Scientist: The target is dUTP diphosphatase, with this sequence: MNLRVKIKRVKDVELPKYAKPGDAGFDFVAAEDTIIWPGETKVVPSGLAFEIPPGYELQVRPRSGMTRNTKLRVILGTVDSGYRSEVGIIAENMGEEAYEVTRGDRIAQGVIAPVMTACFVEADELSESERGGNGFGSTGIR

The starting design is an antibody Fv: VH: EVTLKESGPALVKPTQTLTLTCTFSGFSHNVDFEQFGWIRQPPGKALEWLANIILYWATFYNPSLKNRLTISKDTSKNQVVLTMTNMDPVDTATYYCARVERNSFDVWGQGTMVTVSS VL: DIQMTQSPSSLSASVGDRVTITCLASEDIKKVLAWYQQKPGKAPKLLIYAADILESGVPSRFSGSGSGTDYTLTISSLQPEDFATYYCQQGQGNLLTFGGGTKVEIK

Computed backbone of the complex, before any changes:
């Protein structure tokens, strides 16, 4: 059930934890204080490096509470199984004022997931489905 | 003291690919997430932004030139590299490397003049 | 793309004059604007960032102001060493744009 993942602290941060049983993600915290100016894209150090097993990826994802309550936007990133350097959290300040990131702030979440390599098979037709041709928002407006 | 120095060819023929290297030094901290950029200036003309890089997957390009530009960074060599394909005489300019902070260029290299002619 | 219209393209002034240079952005840039000074044959030098914050070591006769789309660089008392070309640069978002420049000539 549990996947063994080697982790190295490269800065003074606590090891991540899953907050609740069954949670898909753990929190990334900011390893340093920093300021992200309006419109600036900046990488916030996580202080952590991972040895992700082959066949898996580490996703760096936005946290819904951060997205709802702030103008800081974390850009989804993929950490491949071969990556051994410190994980960075890329964020953009969509607000009009400087955003102060304090060391220890929970600014992103990490999700370890299996990754599949597709073997593409070209087809003339695709099977029908309940969504049909209605991409995103097929059941609602937007 | 943070310093940046551009290096590369002074003369490039039309259609060739230009490769410029920016060597940086003087940082008192780990530079893995530092942002750098390239700016050019044709003789007697305005500054034109080309590209910025934070990480290999966090790059930003001038949209009018993006099909011709590639920016990369190797912090183990203290280098940022710009590649620009299909050079033309209108690309004759001084090319600057700079450190990006607060979406501004707070430290500049001295610049390197690149002439594109037959 | 956010376009920056800088004016005037050139001006002549005497030592001691108050000089004002303006930049107009094509959309709200939320004060993410820098000013640079460039002397002939030299790299640009950052003067002001975030529209109105003076870079360390820059004389206090330089000041910036503005918000939204309208921004101004002011030199309160022009000095002989201020002969240069000045550029604004917006940094809102991921795509950066410079103004066309203003050449300041001292009479």

How do its heavy chain (HC) and light chain (LC) sit on the target?

Colleague: Every structure and binding effect here is computed, not measured. Numbering is sequential along each chain.

HC F33, I54, L55, W57 and F60 cover a target surface made mostly of strands, including T41, V43, P45 and I90. HC E101 forms a salt bridge with target K42, while HC R102 and N103 meet target E40. LC Y49, A50 and I53 gather around target W37, and LC G93 and N94 hydrogen-bond to target G39 and T41. This design is our first reference.

Scientist: HC I54, in CDR-H2, rests against target T41 and V43. Does I54L raise, lower or preserve predicted binding?

Colleague: It lowers it sharply, so the reference stays. No reliable pose emerges to show why. Leucine is about as large and hydrophobic as isoleucine but branches farther from the backbone, which suggests that shape matters here.

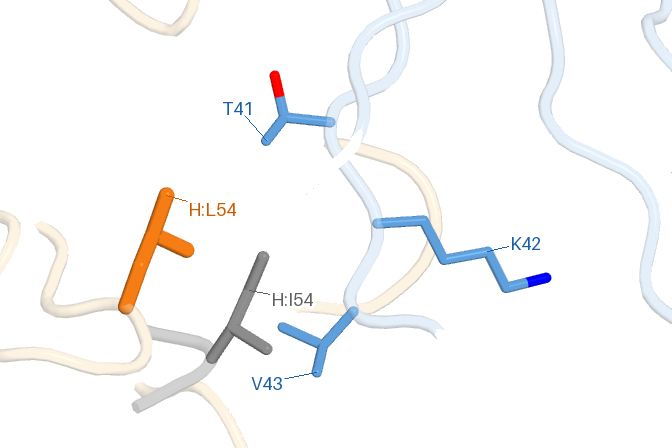
HC I54L beside target T41, K42 and V43, with the old side chain gray, the new one orange and target residues blue. Dashes in these pictures mark polar contacts in a single prediction; only those that persist from model to model count as bonds in the text.

Scientist: HC E101, in CDR-H3, pairs with target K42. What happens to binding if we go with E101D?

Colleague: Very little, by prediction, and E101 stays. Aspartate keeps the salt bridge, though it lies near the similarly charged target E40. Either acid seems able to reach the lysine.

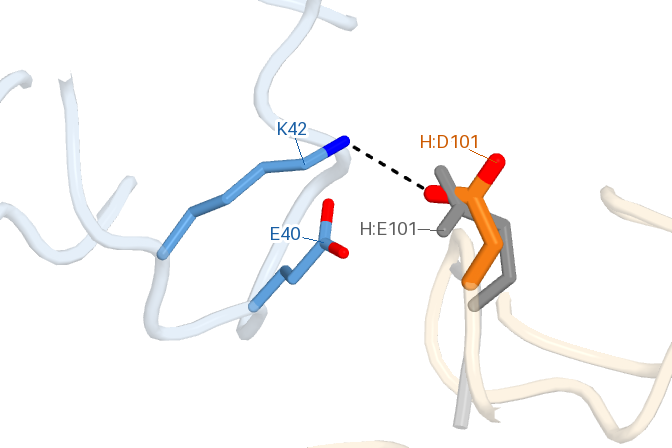
HC E101D with target E40 and K42.

Scientist: HC F33, in CDR-H1, lies across target V43, P45, E86 and G88. With F33E and HC E101D together, how does the variant compare with the reference?

Colleague: It is predicted to bind far worse, and its placement is uncertain. Since E101D alone changes little, F33E is the likely cause. It trades a broad nonpolar ring for an acid, probably a poor match for target V43, P45 and the acidic E86.

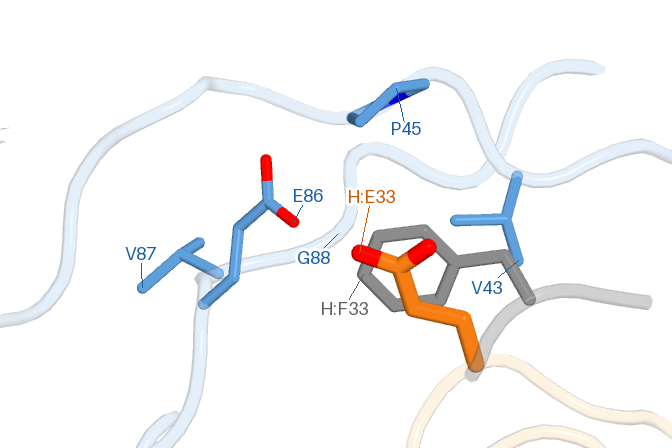
HC F33E with target V43, P45, E86 and G88.

Scientist: Back at HC I54, against target T41 and V43, is I54W expected to raise, lower or preserve binding?

Colleague: To lower it greatly. There is no trustworthy pose to inspect, but the bulky indole may not fit the space isoleucine occupies.

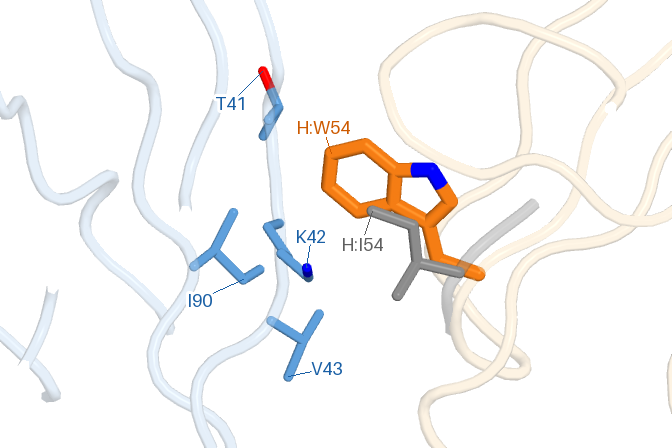
HC I54W with target T41, K42, V43 and I90.

Scientist: HC A58, also in CDR-H2, only grazes target I90. What happens with A58L?

Colleague: Predicted binding improves, and this variant becomes the reference. Leucine makes light contact with target T41, V43 and I90. The longer side chain plausibly extends the nonpolar cover over these strands.

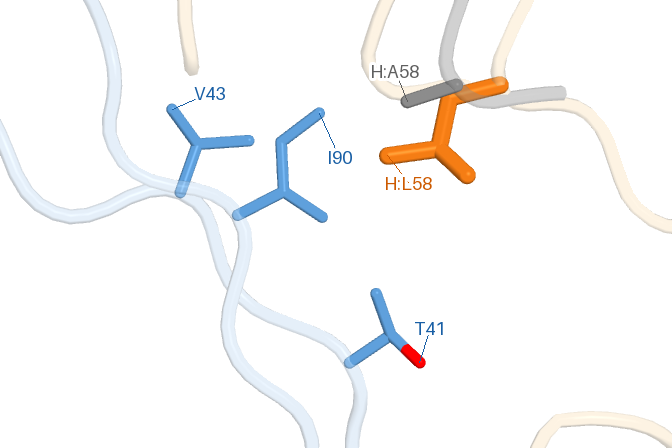
HC A58L with target T41, V43 and I90.

Scientist: LC K30, in CDR-L1, leans on target E96. Following K30Y, how does the binder compare with the new reference?

Colleague: It binds comparably in the prediction, so the swap is left out. Tyrosine touches target P38 as well as E96, and LC D28 no longer sits near the like charge of target E96. Neither change brings a clear benefit.

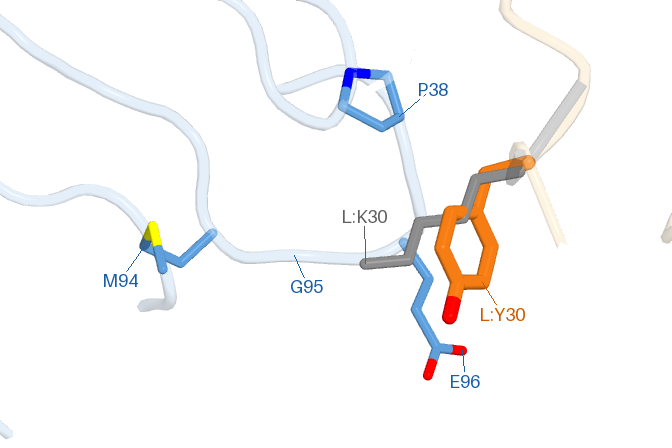
LC K30Y with target P38, M94, G95 and E96.

Scientist: LC A50, in CDR-L2, contacts target W37. Does A50Y strengthen, weaken or preserve modelled binding?

Colleague: It preserves it, and A50 stays. Tyrosine contacts the same tryptophan. With several binder residues already around target W37, another ring may have little to add.

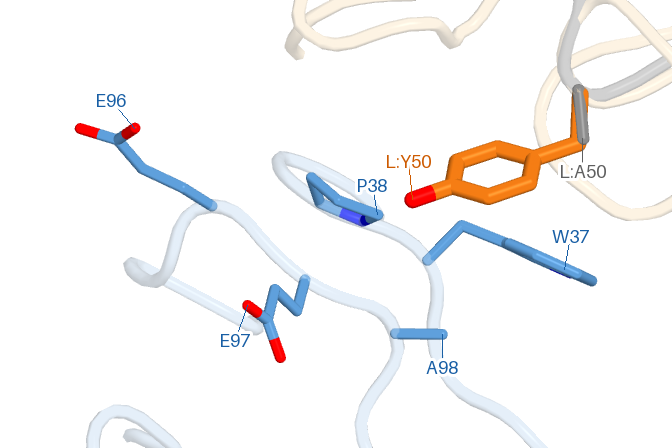
LC A50Y with target W37, P38 and E96 through A98.

Scientist: HC F60, in CDR-H2, sits against target T41, and HC R102, in CDR-H3, against target W37. What if we go with F60H and R102Y?

Colleague: Computed binding gets weaker, so neither is kept. HC Y102 touches target I35 and W37, and LC K30 gains a salt bridge to target E96, but HC H60 has no consistent contact. Losing the phenylalanine's packing may outweigh those gains, though the two swaps can't be separated.

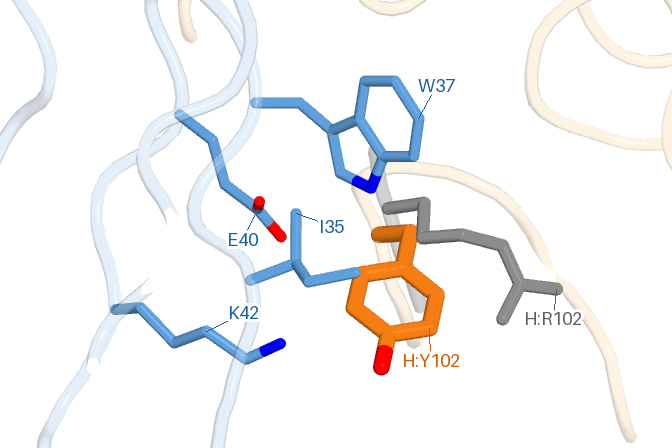
HC R102Y with target I35, W37, E40 and K42.

Scientist: With HC F60Y and R102E at those same positions, how does the variant compare?

Colleague: It is predicted to bind worse than the reference. HC Y60 hydrogen-bonds to target T41. HC E102 contacts and hydrogen-bonds to target W37 and forms a salt bridge with target K42, while LC K30 again pairs with target E96.

However, HC E101 loses its own bridge to target K42, HC I54 loses target V43, and the new acid lies near target E40. Crowding acids around one lysine may be costly, but either swap could be responsible.

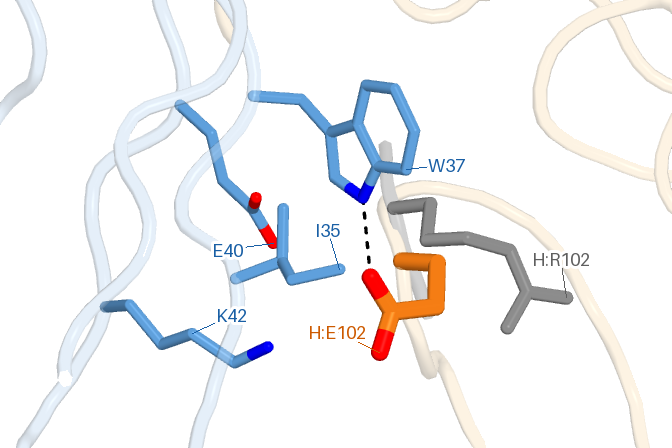
HC R102E with target I35, W37, E40 and K42.

Scientist: LC Q92, in CDR-L3, brushes target P38 and G39. Does Q92M raise, lower or preserve binding?

Colleague: It is predicted to preserve it, leaving the reference unchanged. Methionine sits more fully against target P38, and the close approach of LC D28 to target E96 disappears. Extra contact with this proline apparently isn't enough by itself.

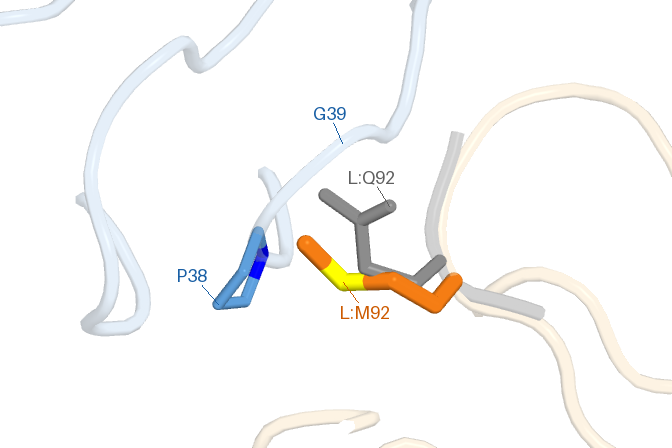
LC Q92M with target P38 and G39.

Scientist: What happens if we combine LC K30Y, by target E96, with LC Q92R, by target P38 and G39?

Colleague: Expected binding is roughly unchanged, and neither is adopted. Tyrosine again touches target P38 and E96, arginine only skims P38, and LC D28 is again clear of target E96. Both LC positions seem tolerant.

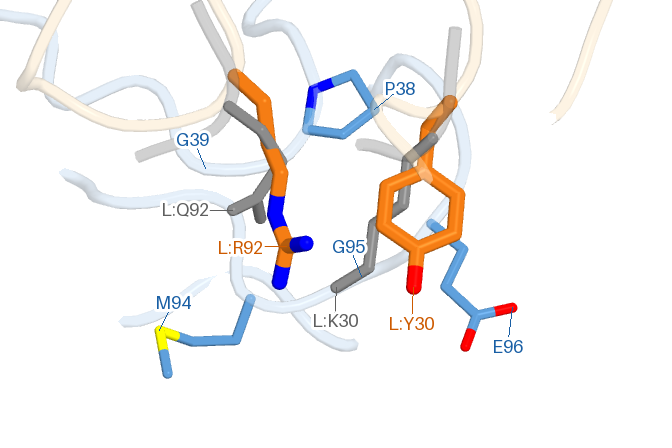
LC K30Y and Q92R with target P38, G39 and E96.

Scientist: LC V32, in CDR-L1, rests on target P38, while LC G91, in CDR-L3, makes no lasting target contact. Following V32I and G91A, how does the binder compare?

Colleague: It is predicted to bind better, so both swaps join HC A58L in the reference. LC I32 still rests on target P38, and LC A91 has no regular contact. Elsewhere, HC N103 gains a hydrogen bond to the backbone of target P38. HC I54 loses target V43, and LC D28 and K30 no longer engage target E96.

The slightly larger side chains may settle the neighbouring loops, with alanine also restricting backbone motion. Neither swap can take the credit alone.

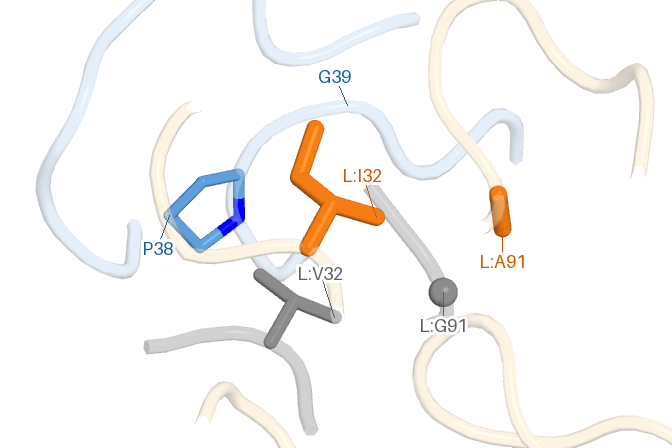
LC V32I and G91A with target P38 and G39.

Scientist: HC I54 now contacts target T41, and HC E101 bridges to target K42 near E40. Do I54N and E101D together raise, lower or preserve predicted binding?

Colleague: They lower it substantially. HC D101 keeps the bridge, but HC N54 finds no stable contact and the binder shifts. HC F33 leaves target P45, E86 and G88 for I90, while HC L55 touches target T41 and HC Q35 hydrogen-bonds to its backbone.

E101D alone is neutral in the starting design, so suspicion falls on I54N. Together with leucine and tryptophan, this suggests a need for isoleucine's particular nonpolar shape.

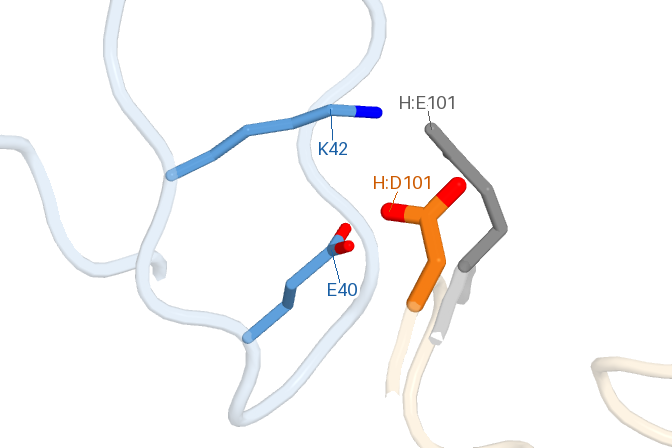
HC E101D beside target E40 and K42.

Scientist: HC N103, in CDR-H3, hydrogen-bonds to the backbone of target P38 and lies against target E40. What happens with N103Y?

Colleague: Modelled binding gets much weaker, and no dependable pose results. A large ring probably can't fit where the short amide sits or reproduce its hydrogen bond.

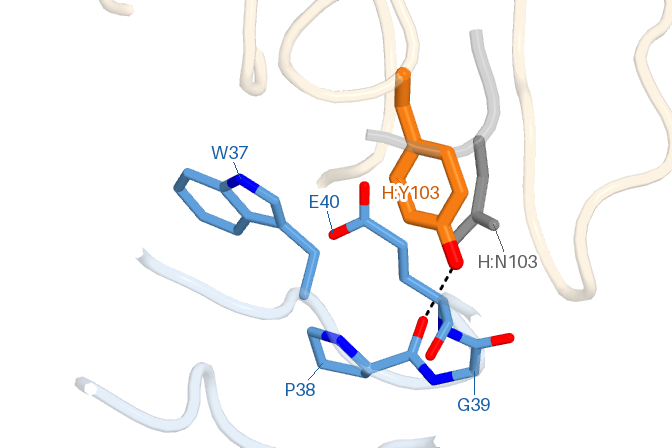
HC N103Y with target W37, P38, G39 and E40.

Scientist: In CDR-H2, HC Y56 has no persistent target contact, and HC W57 covers target I90. After Y56G and W57Y, how does the variant compare?

Colleague: It is expected to bind comparably, so the reference stands. HC G56 also lacks a regular contact, HC Y57 only grazes target I90, and HC F33 picks up target V87. The large rings seem replaceable, perhaps because HC L55 and L58 also cover target I90.

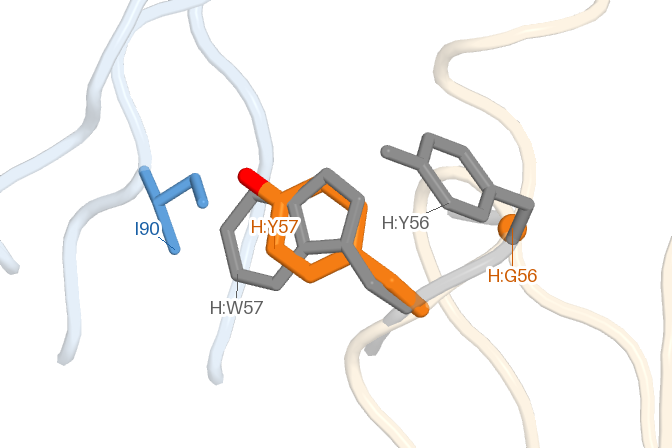
HC Y56G and W57Y with target I90.

Scientist: HC F33 spans target V43, P45, E86 and G88, and HC N103 meets target P38 and E40. Do F33R and N103Q raise, lower or preserve binding?

Colleague: They lower it a great deal in the prediction. HC R33 keeps target V43 and P45 and forms a salt bridge with target E32, but gives up E86 and G88. HC Q103 contacts target G39 and E40, with its hydrogen bond moved to the backbone of G39. The new polar contacts apparently don't replace the original fit, and either swap or both may be responsible.

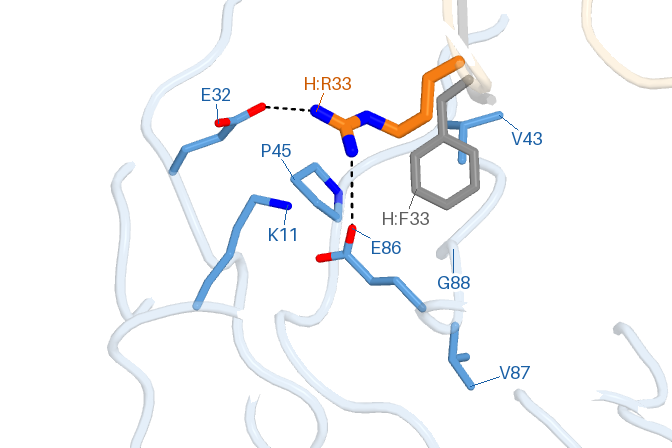
HC F33R with target E32, V43, P45, E86 and G88.

Scientist: LC D52, in CDR-L2, has no consistent contact with the target. What happens if we go with D52S?

Colleague: Nothing really; predicted binding is about the same, and D52 stays. Serine doesn't engage the target either, which probably explains it.

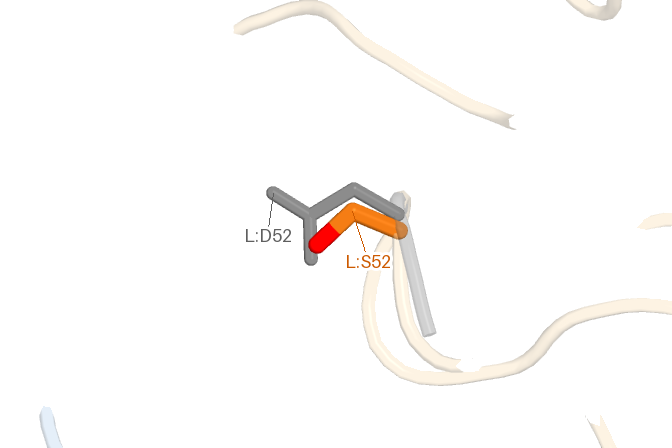
LC D52S, with no target residue close enough to draw.

Scientist: Which design is best overall?

Colleague: The one carrying HC A58L, LC V32I and LC G91A: VH: EVTLKESGPALVKPTQTLTLTCTFSGFSHNVDFEQFGWIRQPPGKALEWLANIILYWLTFYNPSLKNRLTISKDTSKNQVVLTMTNMDPVDTATYYCARVERNSFDVWGQGTMVTVSS VL: DIQMTQSPSSLSASVGDRVTITCLASEDIKKILAWYQQKPGKAPKLLIYAADILESGVPSRFSGSGSGTDYTLTISSLQPEDFATYYCQQAQGNLLTFGGGTKVEIK

It is predicted to bind far better than the starting design, with a confidently modelled interface. There, HC L58 rests against target I90, and HC N30 hydrogen-bonds to target E86.

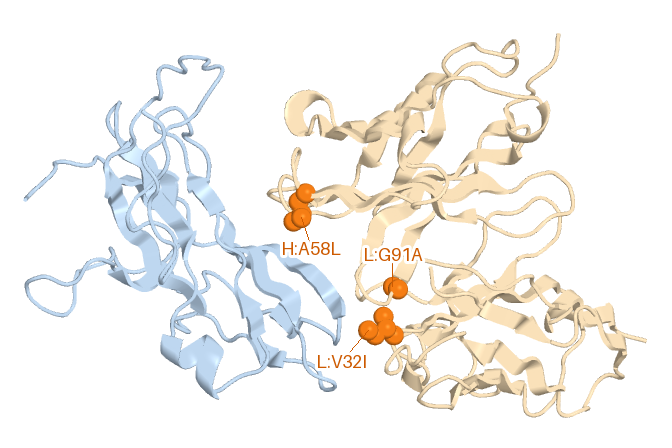
The final complex, with the target pale blue, the binder pale orange and side chains that differ from the start as orange spheres.

Scientist: So what does this target want from a binder?

Colleague: The predictions favor well-fitted nonpolar cover over target T41, V43, P45 and I90: phenylalanine at HC 33, isoleucine at HC 54 and leucine at HC 58. Target K42 suits an acid of either length at HC 101. Around target P38, they favor a short amide at HC 103 to reach the backbone, along with the pair LC I32 and A91. HC F60 and R102, against target T41 and W37, are best retained, although the evidence comes only from paired swaps.

They argue against reshaping HC 54 or putting a large ring at HC 103, and probably against either charge at HC 33 or another acid near target E40. LC 30, 50, 52 and 92 and HC 56 and 57 tolerate the swaps discussed without clear gain. An added salt bridge or hydrogen bond is no assurance of better predicted binding, especially when existing contacts are lost along the way.